# Antibody recognition of an archaeal YhbY family RNA-binding protein

An asparagine in a surface loop of the target, an archaeal YhbY family RNA-binding protein, was the meeting point of basic, acidic and aromatic side chains from an antibody Fv. All structures and effects on binding described here were computed, not measured.

Target sequence: MVDKTTRKEIITSLGPETPSVIIGRNGLTQAVVDEIASQLKKKGAIKISLHPSIEHRDSFVETLCKSTDAELVDLRGRKAILYRKR

Starting Fv: VH: QVQLQQSGPGLVKPSQTLSLTCGISGDSISSSSTTWNWLRQSPSRGLEWLGRTRYNNKWLNDYAVSMKSRITINPDTSRNQFSLQLNSVTPEDTAVYYCARATIPSGGFLDYVIDVWGRGTLVTVSS VL: QSVLTQPPSASGTPGQRVTISCSGSSSNIEREGVNWYQQVPGKPPKLLIYYNNRRPSGVSDRFSGSKSGTSASLAISGLQSEDEADYYCEAWDSSLSGWVFGGGTKLTVL

A model of the two together, with the target as the first chain:
Amino acid sequence: MVDKTTRKEIITSLGPETPSVIIGRNGLTQAVVDEIASQLKKKGAIKISLHPSIEHRDSFVETLCKSTDAELVDLRGRKAILYRKR
Amino acid sequence: QVQLQQSGPGLVKPSQTLSLTCGISGDSISSSSTTWNWLRQSPSRGLEWLGRTRYNNKWLNDYAVSMKSRITINPDTSRNQFSLQLNSVTPEDTAVYYCARATIPSGGFLDYVIDVWGRGTLVTVSS
Amino acid sequence: QSVLTQPPSASGTPGQRVTISCSGSSSNIEREGVNWYQQVPGKPPKLLIYYNNRRPSGVSDRFSGSKSGTSASLAISGLQSEDEADYYCEAWDSSLSGWVFGGGTKLTVL
């Protein structure tokens, strides 16, 4: 579980940034999950954007976090910040 | 290095079935990060995507709506190949046919992009 | 007619910058990334730009792309004679459930 201080630091750092990871219309294939997990291992936190066709964003992001062993830091519109301790 | 080797007849009679095969070297047809595609190119229609086969815990196919009733794409894992069958051809199906790999590129865009094309096979449909 | 509209030709002299436009719709370019392919005569297409403005490894930074609304543009700076080729834009189309291509632009280097 990410603590409040770390959560705020991540949001301050990545909140204004353009997403570095873009999830396309095919959603969560195993290849997408593997790549996001790899980037989380390298960077600790990443900002992602979700394709407009992805419905039920909360549920989608919940599944993504479970699949990548990550925590949701922020979800606003179609942008999410994920964190995984290294 | 990934290479695609196409084979199949270059002349097919109207109403027959067009059949092509694409062999893969340097990659596995079962890779979860790839899709295996057929496209064609003709002067009258330009470039057209026909369909693909892909592995995501099971084999899945996606076909262009215009081709759906006539097309079959099959993987052959034992030979590391995939095939195109297009039924009931007419002269309008005359084209250069390409097989192609699409992968998820590095750099953060997590969807498929065609990055390797076969050399192409001219198939003429003529009586 | 191609789903995506490109000018049929473009030209420039060595060293110039040229742009090639690609016009689509809300069912393709507006919602999807745009890819660009270069096709030298007698050869298969080669990926030049993906997702609007990204270059694959090995593609010169003289090539750049952009997208705005339902339109996309490919720019080639420092034009060279070997850039003479056909250029195609491509995007996924949600109404046709497939990748769609522009009609191509023949670039001539004068």

Numbering is sequential along each chain. Antibody residues carry the prefix VH or VL, and the rest belong to the target. Each mutant was compared with its parent, the best design up to that point.

At the start, that asparagine, Asn26, hydrogen-bonded to VH Arg52 and VH Asp111 and lay against VH Tyr112. The CDR-H3 backbone paired with target Ile22 and Gly24, while VH Leu110 nestled between strand residue Val21 and helix residues Val32, Glu35 and Ile36.

## The Asn26 loop and its surroundings

The mutant combining VH Ser33→Ile, VH Gly108→Thr and VH Asp111→Ala was predicted to bind far more weakly. The serine had grazed target Ala31, and the glycine had bonded to the Ile22 backbone. The aspartate had hydrogen-bonded to Asn26 and the backbone of Arg25 and Asn26, which an alanine side chain cannot do. No reliable pose emerged to confirm that explanation.

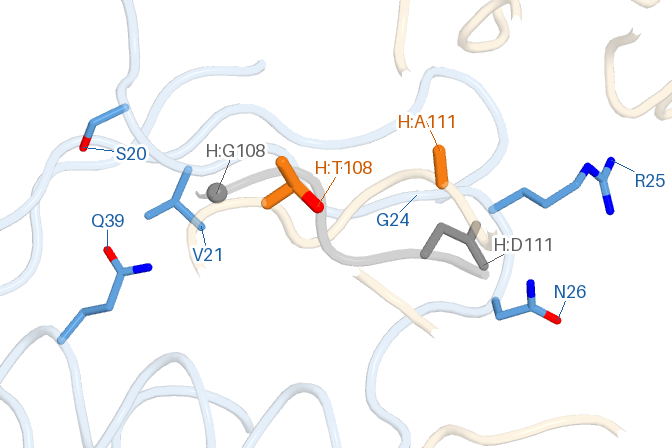
VH Asp111→Ala and VH Gly108→Thr are overlaid on the parent's pose near target Val21, Arg25 and Asn26, with old side chains gray, new ones orange and target residues blue. Dashes in these pictures mark polar contacts in a single prediction; the discussion ignores those that don't recur across predictions.

With VH Asn56→Ser and VH Gly107→Lys, the modelled interface deteriorated sharply. The asparagine had only brushed target Thr29 and Gln30, and the glycine Ser20, so contacts did little to explain why the mutant could not be placed.

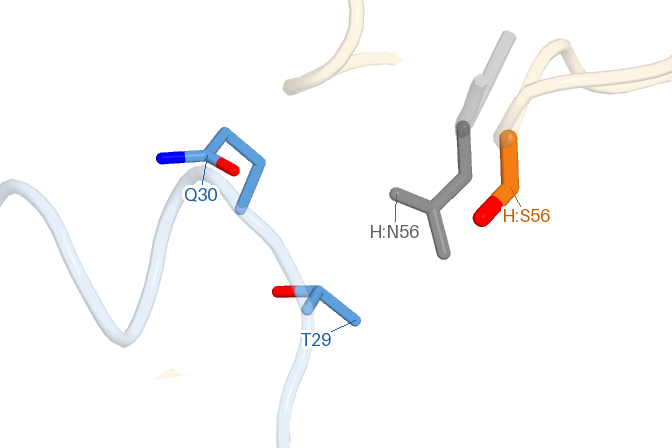
VH Asn56→Ser is shown beside target Thr29 and Gln30.

VH Leu110→Asp, VH Asp111→Phe and VL Glu32→Gln were predicted to destabilize the complex severely. Although the resulting pose was uncertain, each had a plausible cost. The first brought charge toward target Val21, Val32 and Ile36, the second removed the carboxylate holding the Asn26 loop, and the third neutralized the salt-bridge partner of Arg25.

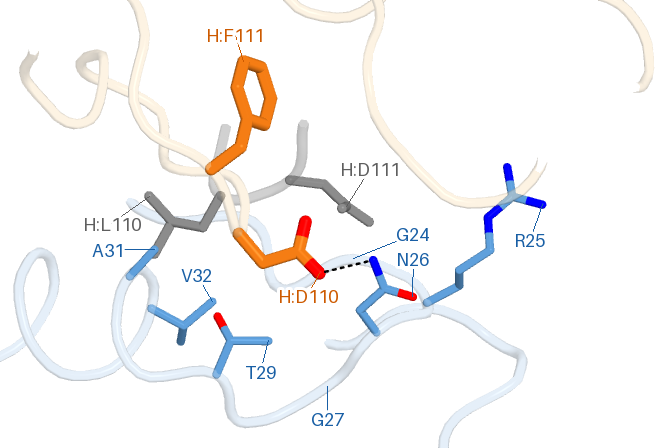
VH Leu110→Asp and VH Asp111→Phe appear with target Gly24, Arg25, Asn26 and Val32.

Predicted binding was much weaker with VH Asn56→Lys and VL Arg54→Lys. The original residues had merely skirted the target, at Thr29 and Gln30 and at Ile22 respectively. The mutant had no dependable pose, and the cause remained unclear.

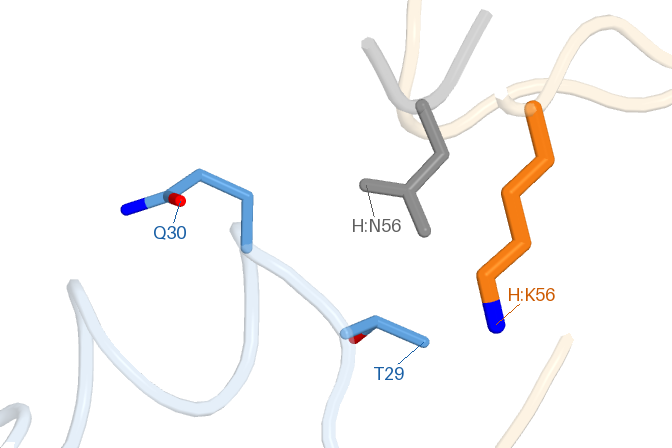
VH Asn56→Lys is drawn with target Thr29 and Gln30.

The CDR-L3 pair VL Trp92→Glu and VL Ser94→Leu was far inferior by the score. The tryptophan had rested against target Arg25, which the serine scarcely reached. Glutamate might have attracted the arginine, but no convincing complex formed, suggesting that a broad aromatic face served it better than another charge.

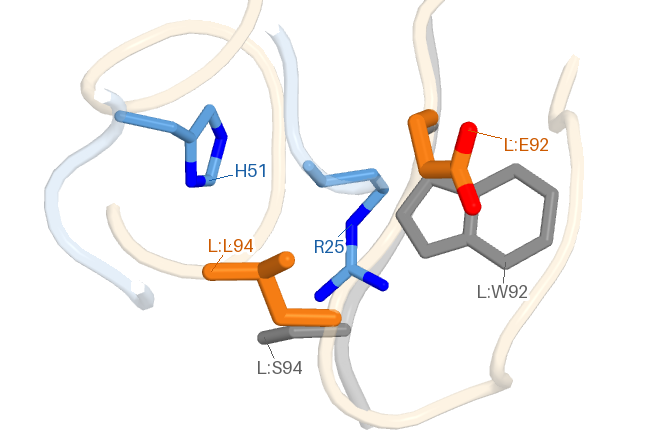
VL Trp92→Glu and VL Ser94→Leu are overlaid on the parent's pose beside target Arg25 and His51.

## CDR-H3 along the target strand and loop

VH Phe109→Asn, VH Tyr112→Arg and VL Arg54→Tyr greatly weakened predicted binding. The VH rings had covered target Ile22 and Asn26 respectively, whereas the VL arginine hardly met Ile22. Lost aromatic packing was a reasonable inference, though the new contacts could not be assigned.

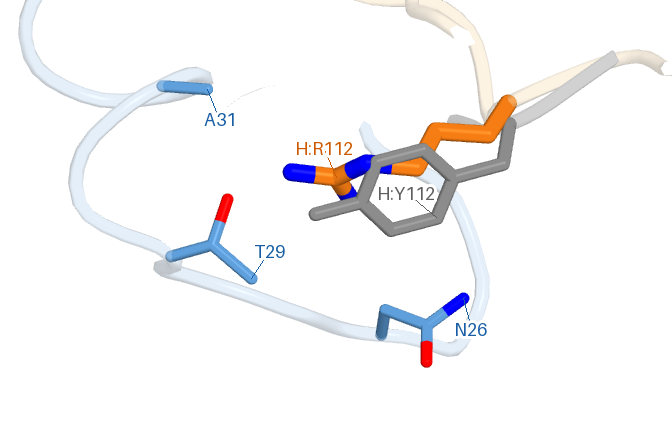
VH Tyr112→Arg is overlaid on the parent's pose near target Asn26, Thr29 and Ala31.

The modelled interface deteriorated markedly with VH Asn56→Leu, VH Phe109→His and VH Asp111→Glu, leaving no trustworthy pose. Histidine offered target Ile22 a more polar ring. Glutamate preserved the charge, but its extra methylene may have carried the carboxylate out of register with the backbone of Arg25 and Asn26.

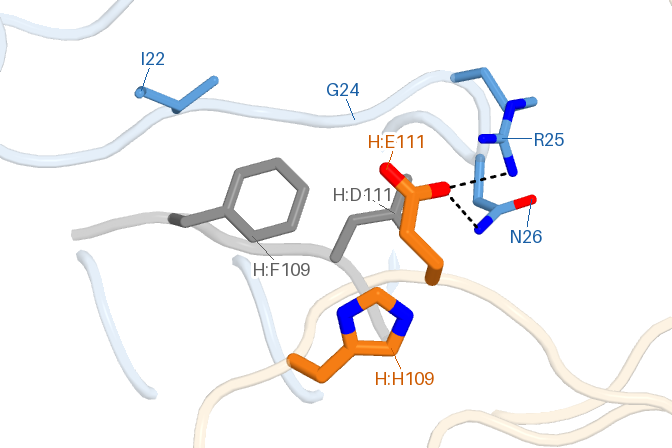
VH Asp111→Glu and VH Phe109→His are shown with target Ile22, Gly24, Arg25 and Asn26.

A mutant bearing VH Arg52→His and VH Tyr112→His was predicted to bind much more weakly. Both original residues had engaged target Asn26, the arginine by hydrogen bonding and the tyrosine by packing. The shorter histidines perhaps failed to reach it, although their placement was unresolved.

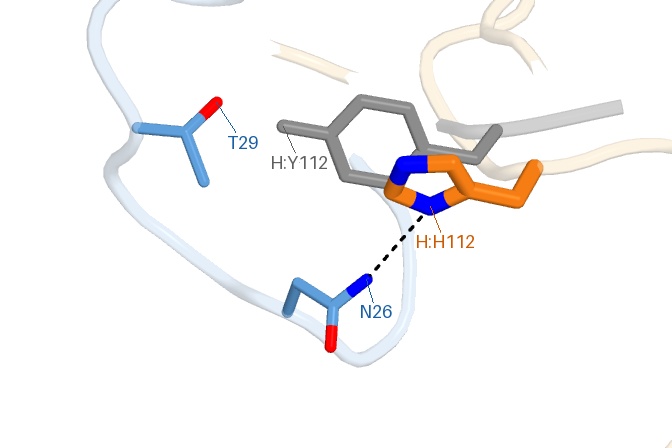
VH Tyr112→His appears beside target Asn26 and Thr29.

VH Phe109→Met, VH Asp111→Tyr and VL Tyr51→Leu were predicted to destabilize the complex strongly. They removed the rings lying against target Ile22 and put a bulky, neutral residue at the Asn26 loop. Either change could have accounted for the lack of a settled pose.

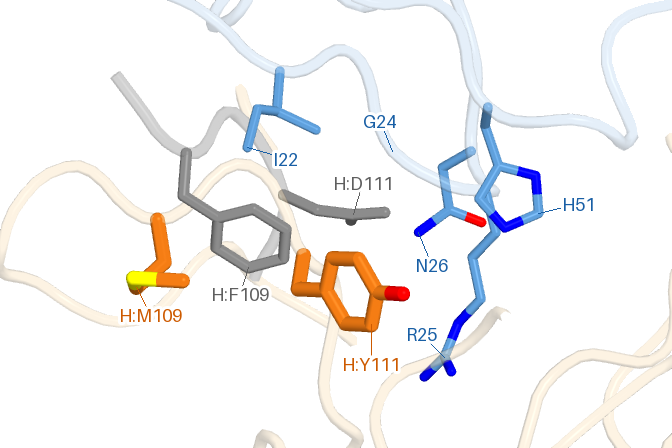
VH Asp111→Tyr and VH Phe109→Met are drawn with target Ile22, Arg25, Asn26 and His51.

VH Pro105→His with VH Asp111→Ile was far inferior by the score and gave no reliable pose. The proline had made no lasting target contact, so the likelier cause was the loss of the aspartate's hydrogen bonds to Arg25 and Asn26. A change in CDR-H3 shape was also possible.

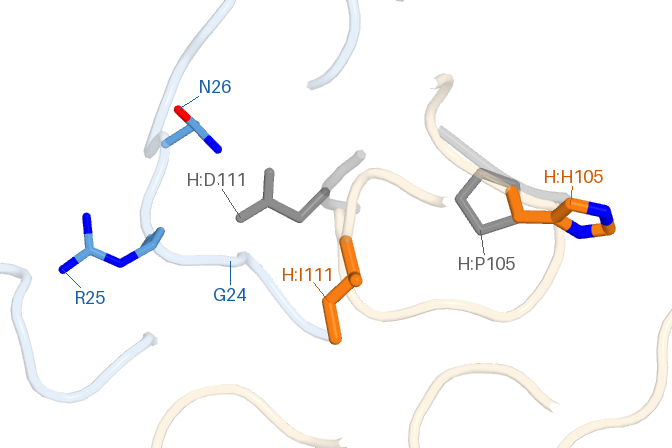
VH Asp111→Ile and VH Pro105→His are overlaid on the parent's pose near target Gly24, Arg25 and Asn26.

## The helix face and the CDR1 loops

With VH Ser32→Tyr and VH Phe109→Tyr, the Fv was predicted to bind more tightly, and it became the parent. Where serine had grazed target Ala31, VH Tyr32 lay against Gln30 and Ala31 and hydrogen-bonded to Asp34. VH Tyr109 kept a six-membered aromatic ring on Ile22, unlike the earlier replacements there. The contributions of the substitutions could not be separated.

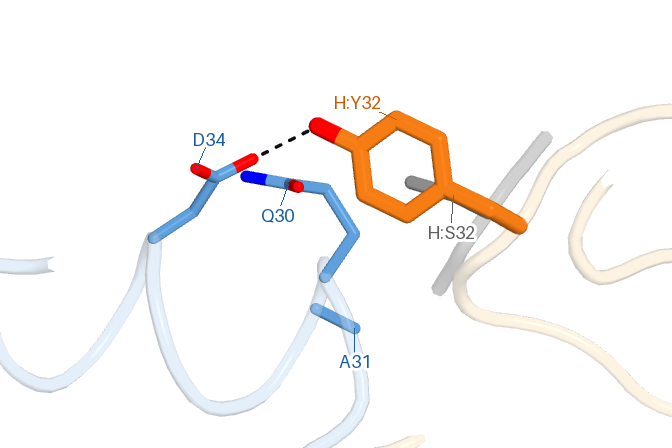
VH Ser32→Tyr is shown with target Gln30, Ala31 and Asp34.

Predicted binding became far weaker after VH Leu110→Asn and VH Asp111→Glu. In this parent the leucine had contacted target Val21, Ile22, Ile23, Val32, Glu35 and Ile36. No credible pose was found, but an amide probably suited that largely nonpolar surface poorly, and glutamate may again have been too long for the loop.

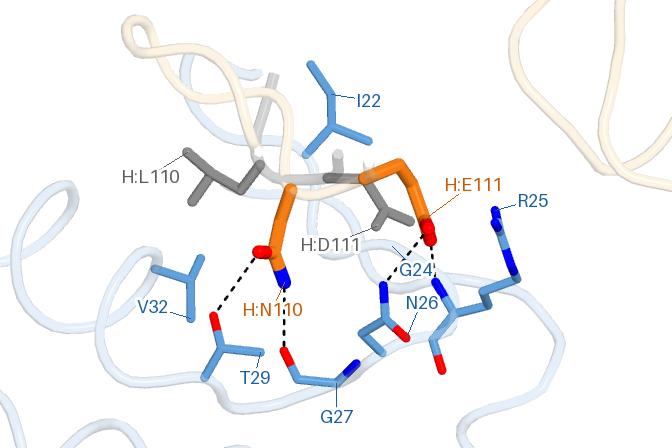
VH Leu110→Asn and VH Asp111→Glu appear with target Ile22, Arg25, Asn26 and Val32.

The combination of VH Tyr32→Val, VL Arg31→Ser and VL Glu32→Asp was inferior by the score. Valine gave up the tyrosine's helix packing and its bond to target Asp34, while VL Ser31, like the arginine, only skimmed His51 and Pro52. VL Asp32 retained the His51 contacts and formed a salt bridge with Arg25. The clearest loss thus lay at the helix, though it was not necessarily the cause.

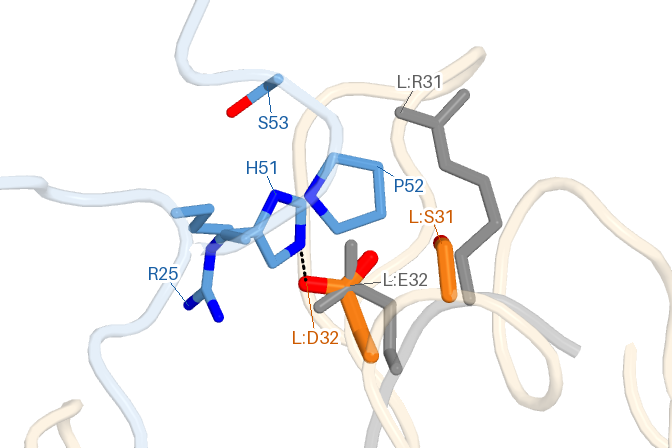
VL Glu32→Asp and VL Arg31→Ser are drawn beside target Arg25, His51, Pro52 and Ser53.

## The strand, the helix and the groove between them

VH Gly107→Ser and VH Gly108→Arg were predicted to stabilize the complex and were carried forward. VH Ser107 gained a backbone-mediated hydrogen bond with target Gln39, and VH Arg108 preserved the main-chain pairing with Ile22. Elsewhere, VH Arg52 bonded to Asn26 and no longer crowded the like-charged Arg25, while VH Asn56 settled against Thr29 and bonded to the Gln30 backbone. VH Leu110 lost its packing on Ile22. The gain may therefore have reflected a broader reseating of the Fv.

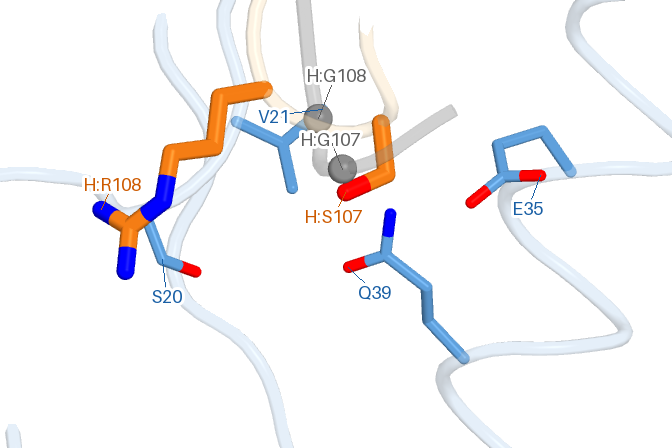
VH Gly108→Arg and VH Gly107→Ser are shown with target Ser20, Val21, Glu35 and Gln39.

The mutant with VL Glu32→Phe, VL Tyr51→Met and VL Arg54→Lys was predicted to bind far more weakly. Phenylalanine could not reproduce the glutamate's salt bridge with target Arg25 or its hydrogen bond to His51, and methionine removed a ring from Ile22. These losses seemed more serious than altering the peripheral arginine, but the pose was too uncertain to tell.

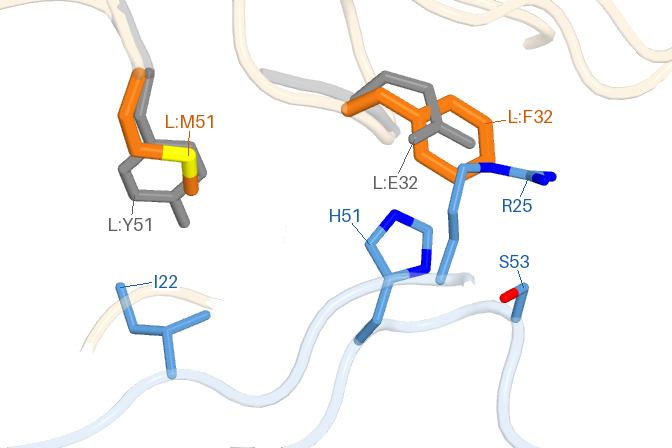
VL Glu32→Phe and VL Tyr51→Met are overlaid on the parent's pose near target Ile22, Arg25 and His51.

With VH Tyr32→Ser, VH Thr34→Ser and VL Arg54→Tyr, the modelled interface improved, and this mutant became the parent. The contacts did not explain why. Restoring serine gave up packing on target Gln30 and Ala31, and VH Asn57 lost a hydrogen bond to Gln30. VH position 34 still made no steady contact, and VL position 54 still only brushed Ile22. VH Tyr32 was evidently dispensable in this setting.

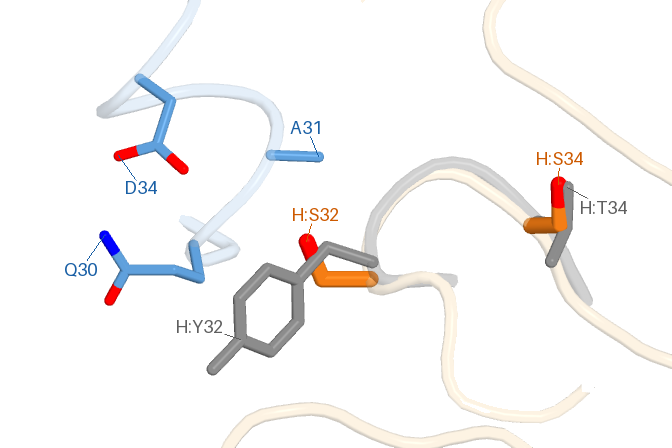
VH Tyr32→Ser and VH Thr34→Ser appear with target Gln30, Ala31 and Asp34.

VH Ser32→Asp and VH Leu110→Arg made predicted binding much weaker. The aspartate found no steady partner. The arginine kept the backbone bonds to target Ile22 and Gly24 and packed against Ile22, but lost Ile36. Meanwhile, VH Asn56 released Thr29 and Gln30, VH Ser107 released Gln39, and VH Arg52 approached Arg25, although VH Arg108 gained packing on Ser20 and Ile22. A long, charged side chain in the nonpolar groove probably shifted the surrounding interface.

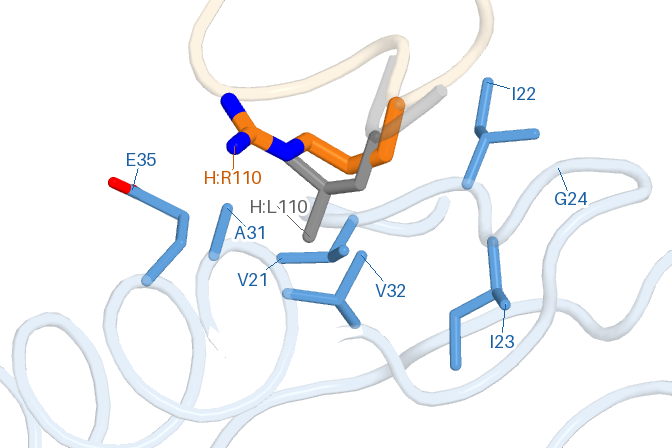
VH Leu110→Arg is drawn among target Val21, Ile22, Gly24, Val32 and Glu35.

## The interface as a whole

The best design carried VH Thr34→Ser, VH Gly107→Ser, VH Gly108→Arg, VH Phe109→Tyr and VL Arg54→Tyr. Its interface was confidently modelled, and it was predicted to bind far more tightly than the starting Fv.

Final Fv: VH: QVQLQQSGPGLVKPSQTLSLTCGISGDSISSSSSTWNWLRQSPSRGLEWLGRTRYNNKWLNDYAVSMKSRITINPDTSRNQFSLQLNSVTPEDTAVYYCARATIPSSRYLDYVIDVWGRGTLVTVSS VL: QSVLTQPPSASGTPGQRVTISCSGSSSNIEREGVNWYQQVPGKPPKLLIYYNNYRPSGVSDRFSGSKSGTSASLAISGLQSEDEADYYCEAWDSSLSGWVFGGGTKLTVL

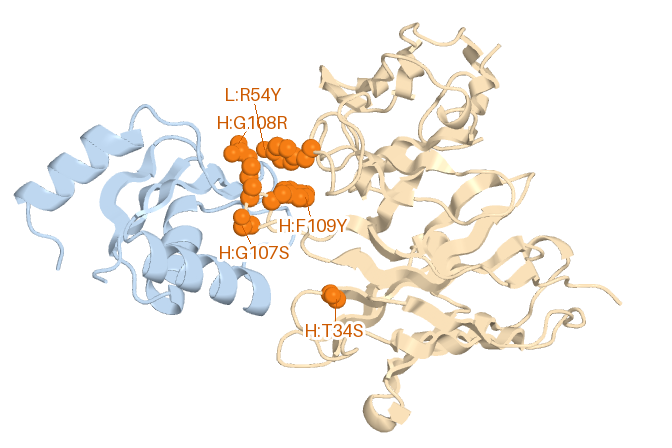
The final complex is shown with the target pale blue, the Fv pale orange and side chains that differ from the start as orange spheres.

The predictions favored a CDR-H3 paired through its backbone with target Ile22 and Gly24, presenting a nonpolar VH Leu110 to the groove and a short, acidic VH Asp111 to the Asn26 loop. Around this core they favored aromatic rings: VH Tyr109 and VL Tyr51 on Ile22, VH Tyr112 on Asn26, and VL Trp92 on Arg25. The preferred polar partners were an acid at VL position 32 for Arg25 and His51, VH Asn56 for Thr29 and Gln30, and a small VH Ser107 near Gln39.

Because no substitution was made alone, these preferences remained inferences. On that basis, the predictions argued against polar or charged residues at VH position 110, against replacing VH Asn56 or removing the aromatic rings, and against exchanging VH Asp111, even for glutamate.